Substitutions in a minibinder against an HD domain-containing protein from Chloroflexota

Target, the HD domain-containing protein: MSVSAVQRVRQGLGELLAFARPVQMSLAAEYLTPPQQALFARLRRAEQLHSLNVLRALLAQGDTPRALAVAALLHDAGKICYPLTTGEKTLAVLARVFLPALARRWMDGDPRRRWQRPFVVYAHHPAWSAELLAAAGADETAIWLAAHHADDAARWTGHRHHDLLRRLQAADDAN

Starting minibinder: QDLLPEEATLATFREMKRAFGSDDPLDDFEDAMEDLHDDAGEDLEDADDDEREEVREFREAMRELMRFFRRVRNE

Structure prediction before any mutation:
């Protein structure tokens, strides 16, 4: 079983078990200012638990700058704008494979229209996360990490935040 | 070299079952397509001509995907 497949199994099991687990808000509060805590509280419970696991993985690896911790907790904050069901997330992924031209066009659509929403959220939630973090007074590094957390990291080789982006993505993929 | 559409679909669903823990990701996907197809149809009564054409295109795409994936499921 590949490392990627093991990571996916762990993530699926984590989502199943999130229903039963308490959210440790005190850990988030160690890193987030009050406006950032208010933003974190708006995430769905499963997303709160996922984000805390990402943070815990980073902390277990070693030195974790505050900006990286904030990004770990809030990189998906943009999803609170337009929540998706599992089937809608699946549609966004599959349509990119089988109907790439149409899916790309609808990624620029209006997320208030439910039928366009899966495509728009898939494409734009990183930018929305960055906007919400900026409005909550987050550091420039945390904002940048949220904006780019879904990018191919190779695109940012040589960038001053490239190493932090890779750390965030590795922790996110593991959880 | 290129996978057949049916093979690519099956591989994608197997990966999603592993990643998301869904017992039947094809059913989850079909449910979402039907829900969004119907939701888009509700928008037609208030839509202008450009919106109506975009909605029809979306509904046609969803019907084509549903037909394709039902064929894959039955194989």
């Amino acid at each position: 079983m590949s490392v990627s497949a093991v990571q996916r199994v762990r993530q699926g099991l984590g989502e199943l078990l999130a229903f039963a687990r308490p959210v440790q808000m005190s850990l988030a509060a160690e890193y987030l200012t009050p406006p950032q805590q208010a933003l974190f509280a708006r995430l769905r419970r499963a997303e709160q638990l996922h984000s805390l696991n990402v943070l815990r993985a980073l902390l277990a690896q070693g030195d974790t700058p505050r900006a990286l911790a904030v990004a770990a907790l809030l990189h998906d904050a943009g999803k609170i704008c337009y929540p998706l069901t599992t089937g809608e997330k699946t549609l966004a992924v599959l349509a990119r494979v089988f109907l790439p031209a149409l899916a790309r066009r609808w990624m620029d659509g209006d997320p208030r229209r439910r039928w366009q929403r899966p495509f728009v959220v898939y494409a734009h939630h990183p930018a929305w996360s960055a906007e919400l973090l900026a409005a909550a007074g987050a550091d420039e590094t945390a904002i940048w990490l949220a904006a780019h957390h879904a990018d191919d990291a190779a695109r940012w080789t040589g960038h001053r935040h490239h190493d932090l982006l890779r750390r965030l993505q590795a922790a996110d993929d593991a959880n | 070299q290129d996978l057949l559409p049916e093979e690519a679909t099956l591989a994608t669903f197997r990966e999603m079952k592993r990643a998301f823990g869904s017992d039947d990701p094809l059913d989850d996907f079909e449910d979402a397509m039907e829900d969004l197809h119907d939701d888009a149809g509700e928008d037609l009564e208030d839509a202008d001509d450009d919106e109506r054409e975009e909605v029809r295109e979306f509904r046609e795409a969803m019907r084509e995907l549903m037909r394709f994936f039902r064929r894959v499921r039955n194989e």

All structures and binding changes came from a prediction model's assessment of each interface, not from measurement.

1. V55I lengthened a valine in the binder's third helix that rested against target W115. The mutant ranked higher than the starting design and became the running best. I55 still met W115, but the binder shifted, bringing its F13 and L4 backbone to target F98 and its F20 to target V9, while binder M16 left target T90 and binder F69 left F98. The extra carbon may have adjusted the fit against the tryptophan and reseated the helices.

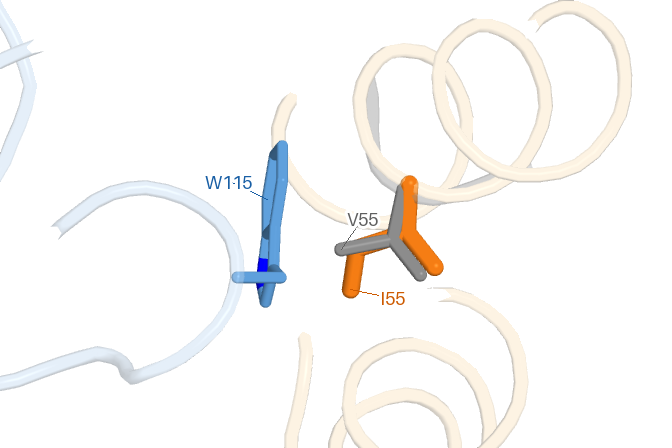
V55I beside target W115, with the old side chain in gray, the new one in orange and the target in blue. In every panel, a dashed line is a polar contact in that particular model; the text counts only contacts that most of the models share.

2. E54I put a branched hydrophobic residue in place of a third-helix glutamate that lay against target W106 and W115. It ranked lower than the running best and was dropped. I54 only grazed W115, and several distant contacts were rearranged. The long, flexible glutamate probably reached along the tryptophans in a way that isoleucine could not, despite its greater hydrophobicity.

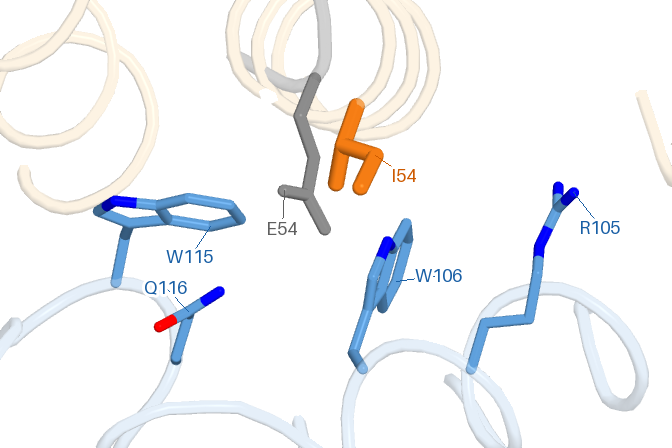
E54I with target R105, W106, W115 and Q116.

3. L4N changed a binder loop leucine that touched target V97 and F98 and shared a backbone hydrogen bond with F98. The result ranked lower. In a shifted pose, N4 made only marginal contact with V97, binder L3 left target L99, and binder T9 and T12 left F98, although binder F68 and F69 gained contacts. A small polar amide was presumably less able to hold the loop on this nonpolar patch.

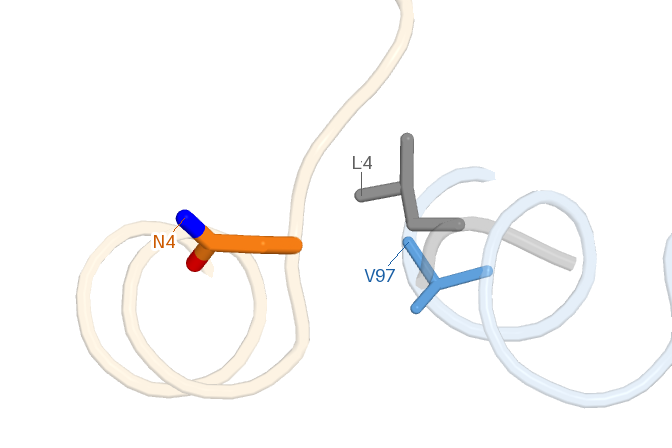
L4N near target V97, with the old binder superposed on the new pose.

4. T12V exchanged a hydroxyl for a methyl group at a first-helix position that contacted target F98. This mutant ranked below the running best. V12 touched both target L94 and F98, but the binder moved, and its F20 and P25 parted from target V9 and L13, respectively. Those losses may have outweighed the added local packing.

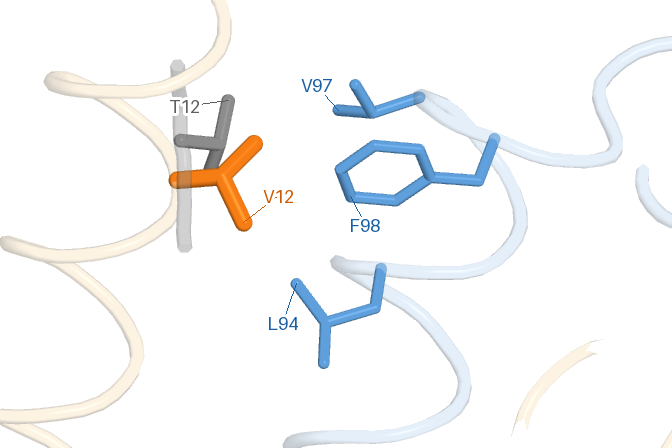
T12V with target L94, V97 and F98, the old binder overlaid on the new pose.

5. F29Y added a hydroxyl to a second-helix phenylalanine nestled among target T90, L91 and L94. It ranked far lower. The mutant could not be placed reliably on the target, so its contacts could not be interpreted. A likely explanation was that this largely nonpolar site offered the hydroxyl neither room nor a suitable hydrogen-bond partner.

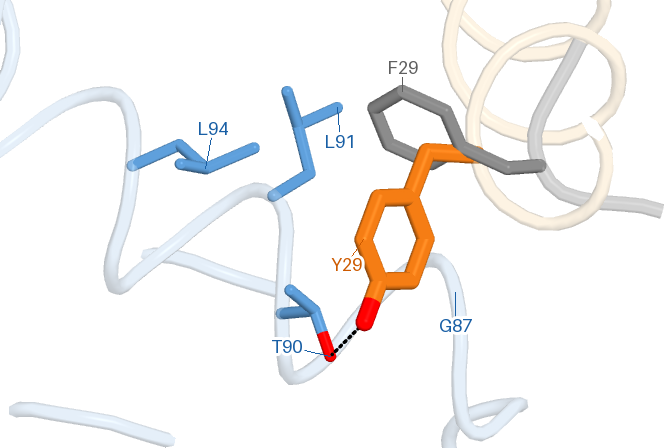
F29Y with target G87, T90, L91 and L94.

6. L65Q introduced a polar amide where a third-helix leucine had leaned on target F98. The mutant fell far below the running best, and no dependable binding pose emerged. Glutamine may have disrupted hydrophobic packing against the target, between the binder's own helices, or both.

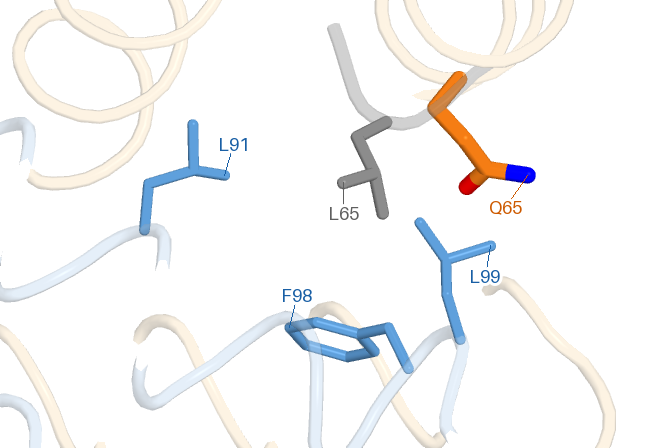
L65Q superposed on the earlier pose, with target L91, F98 and L99.

7. A8L enlarged a first-helix alanine that only brushed target M1. It ranked lower. L8 found no stable partner, and in the altered pose binder F20, P25 and E54 lost target V9, L13 and W106, respectively. The leucine apparently disturbed the binder's seating without adding useful surface.

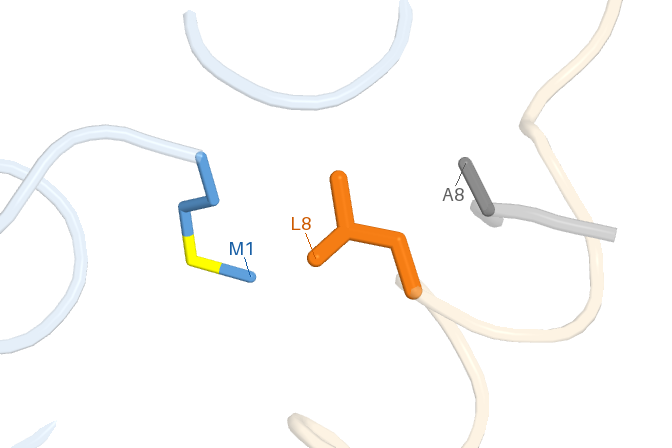
A8L near target M1.

8. F20Y placed a hydroxyl on a binder loop phenylalanine that touched target V9, R10 and L13. The substitution lowered the ranking. Y20 merely skimmed target T86, and the binder shifted, losing the contacts of its L3 and L4 with target L99 and V97 and the backbone hydrogen bond to target F98. The polar ring tip probably suited the mostly aliphatic patch poorly.

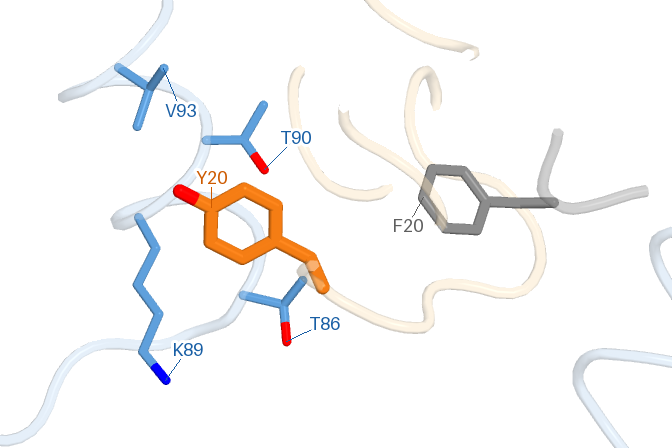
F20Y with target T86, K89, T90 and V93, the old binder aligned to the new pose.

9. E51D shortened a third-helix glutamate that formed a salt bridge with target R113. The mutant ranked lower. D51 kept the bridge and binder F69 regained target F98, but binder F13 and the L4 backbone let go of F98, and binder F20 left target V9. Holding the same charge pair with a shorter side chain may have strained contacts elsewhere.

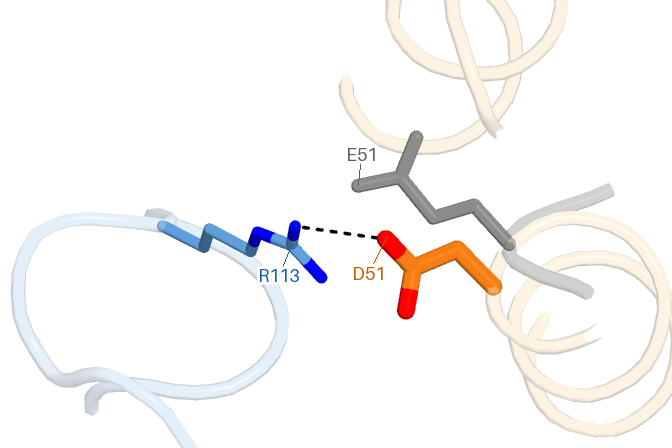
E51D beside target R113.

10. M16G removed a first-helix side chain that spanned target V9 and L94. It ranked below the running best. G16 scarcely reached target L13, and as the pose changed, binder F20 lost V9 and binder P25 moved from target L13 to L16. Glycine likely left a gap in the hydrophobic interface and may also have loosened the helix.

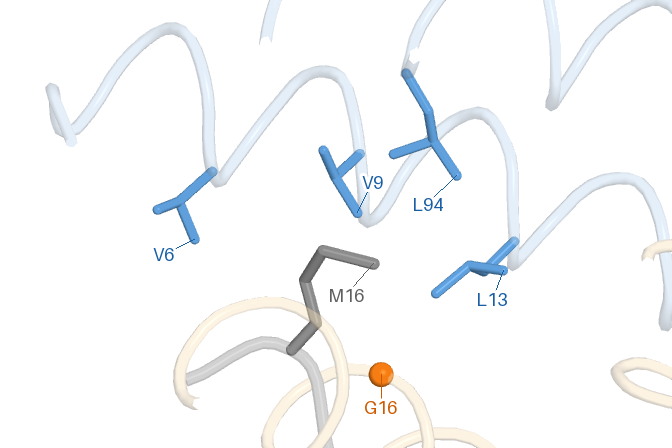
M16G with target V6, V9, L13 and L94.

11. P25F replaced a second-helix proline, in contact with target L13, with an aromatic residue. The mutant ranked higher, making V55I+P25F the running best. F25 lay against target T86, binder D28 hydrogen-bonded to the backbone of target G87, and binder M33 reached target L91. Binder L4 gained target L99 but gave up target V97 and its backbone bond to F98. Closer engagement of the second helix plausibly outweighed the losses in the loop.

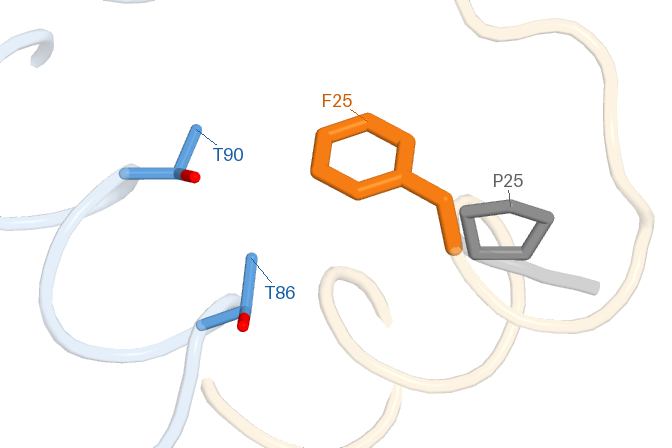
P25F with target T86 and T90, the old binder superposed on the new pose.

12. F20V shrank the binder loop phenylalanine, which by then rested on target L13 and L17. The ranking was essentially unchanged, and the substitution was not kept. V20 made only glancing contact with target V9 and L13, while binder M16, F25 and E54 picked up target V9, G12 and W115, respectively. These gains may have offset the missing ring, and valine, unlike tyrosine, brought no polar group.

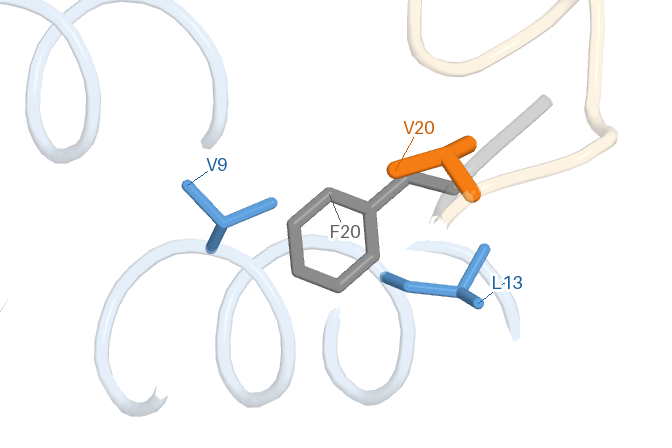
F20V with target V9 and L13, the old binder overlaid on the new pose.

13. F68L altered a third-helix phenylalanine that had no persistent contact with the target. It ranked higher, and V55I+P25F+F68L became the running best. L68 likewise had no steady partner, and the only gain was between binder E54 and target W115. The contacts did not explain the improvement, although a change in the binder's internal packing was possible.

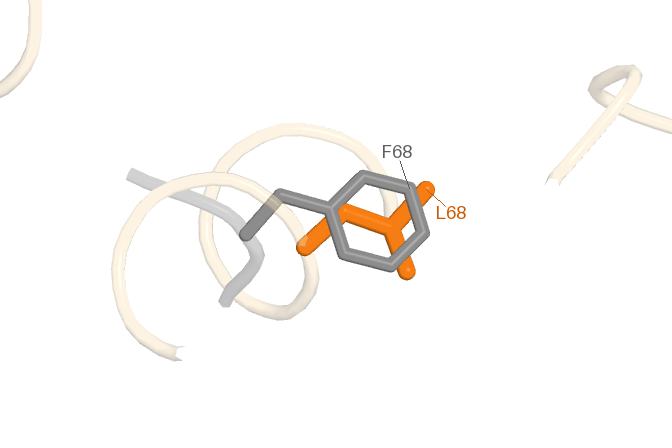
F68L, with no target residue near enough to be drawn.

14. M33L substituted a branched side chain for a second-helix methionine that touched target L91. This mutant ranked lower. L33 still touched L91 and nothing changed elsewhere, so the contacts gave no clear reason. Flexible methionine may simply have fitted the space better.

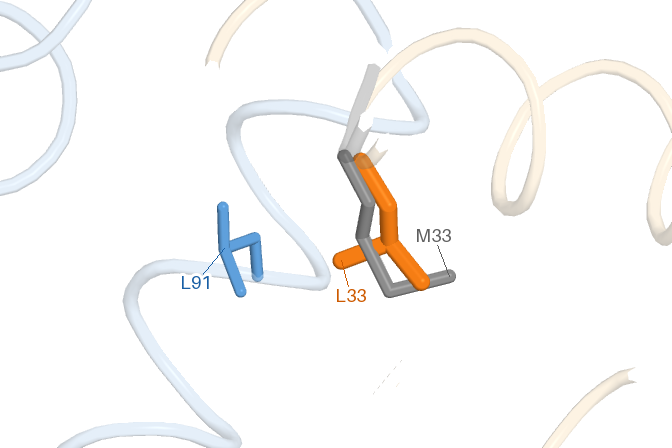
M33L beside target L91.

15. F25E put a negative charge where the binder's phenylalanine now lay between target L13 and T86. The design dropped in rank. E25 had only a faint contact with target L17. A carboxylate, which is costly to remove from water, was probably a poor replacement for the ring's broad nonpolar face.

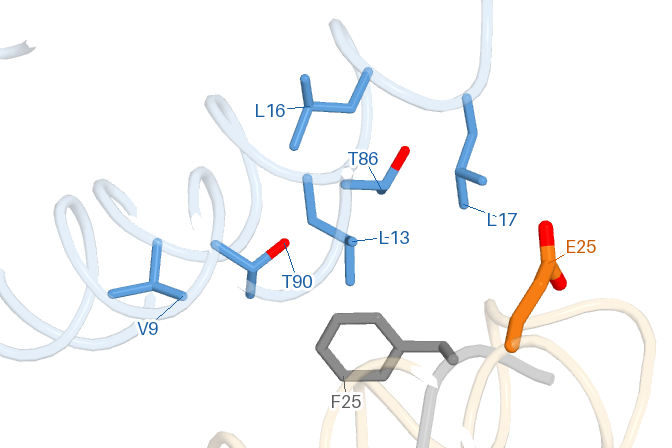
F25E with target V9, L13, L16, L17, T86 and T90.

16. A8P installed proline at the first-helix alanine, which now lightly touched target F98. The mutant ranked about level with the running best and was not carried forward. P8 settled against F98, and binder F25 gained target V9. Proline is often tolerated near the start of a helix, which may explain the lack of a penalty, but the added contacts brought no clear benefit.

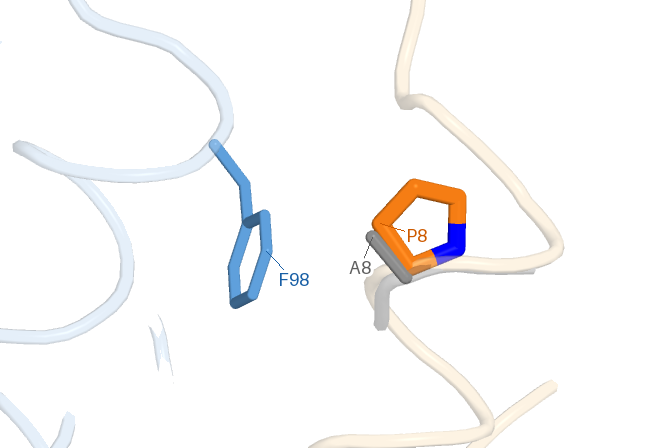
A8P beside target F98.

The best design overall, V55I+P25F+F68L, ranked far higher than the starting design and had a confidently predicted interface.

Final sequence: QDLLPEEATLATFREMKRAFGSDDFLDDFEDAMEDLHDDAGEDLEDADDDEREEIREFREAMRELMRLFRRVRNE

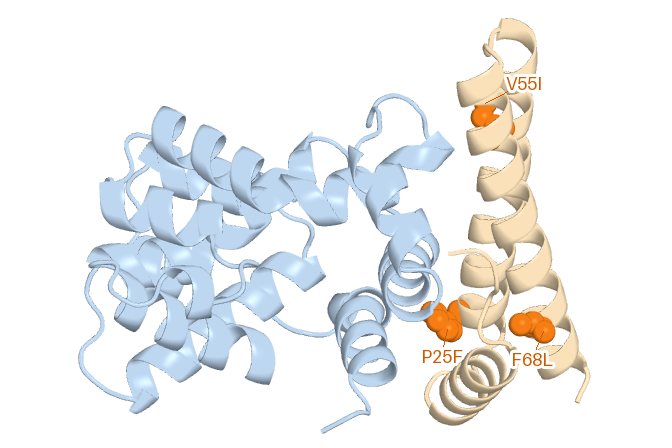
The final complex, with the target in pale blue, the binder in pale orange and the side chains of V55I+P25F+F68L as orange spheres.

The predictions favored a binder that covered the target's helical surface with closely fitted nonpolar side chains. At the center, binder F29 met target G87, T90, L91 and L94, supported by binder M16 on L94 and binder M33 and M62 on L91. Phenylalanine was strongly preferred to tyrosine at binder position 29, as was leucine to glutamine at 65. Methionine did better than glycine at 16 and leucine at 33. Position 25 favored phenylalanine against target L13 and T86, whereas position 20 accepted either phenylalanine or valine.

A second patch centered on target W106 and W115, covered by binder L36, A40, E54, I55, F58 and A61, with isoleucine preferred to valine at 55 and glutamate to isoleucine at 54. Around it, binder D35, D43 and E57 formed predicted salt bridges with target R114, R113 and R105, respectively, although these acidic positions were never varied. Elsewhere in the binder, leucine was favored at 4, beside target L99, and at 68, off the interface.

The predictions argued against placing hydroxyls, amides or charges at the binder's hydrophobic contacts. They did not reward hydrophobicity for its own sake either, since E54I, T12V and A8L all ranked lower, and even the conservative E51D lost ground while keeping its salt bridge. They appeared to favor side chains that fitted locally and also left the binder well seated across both patches.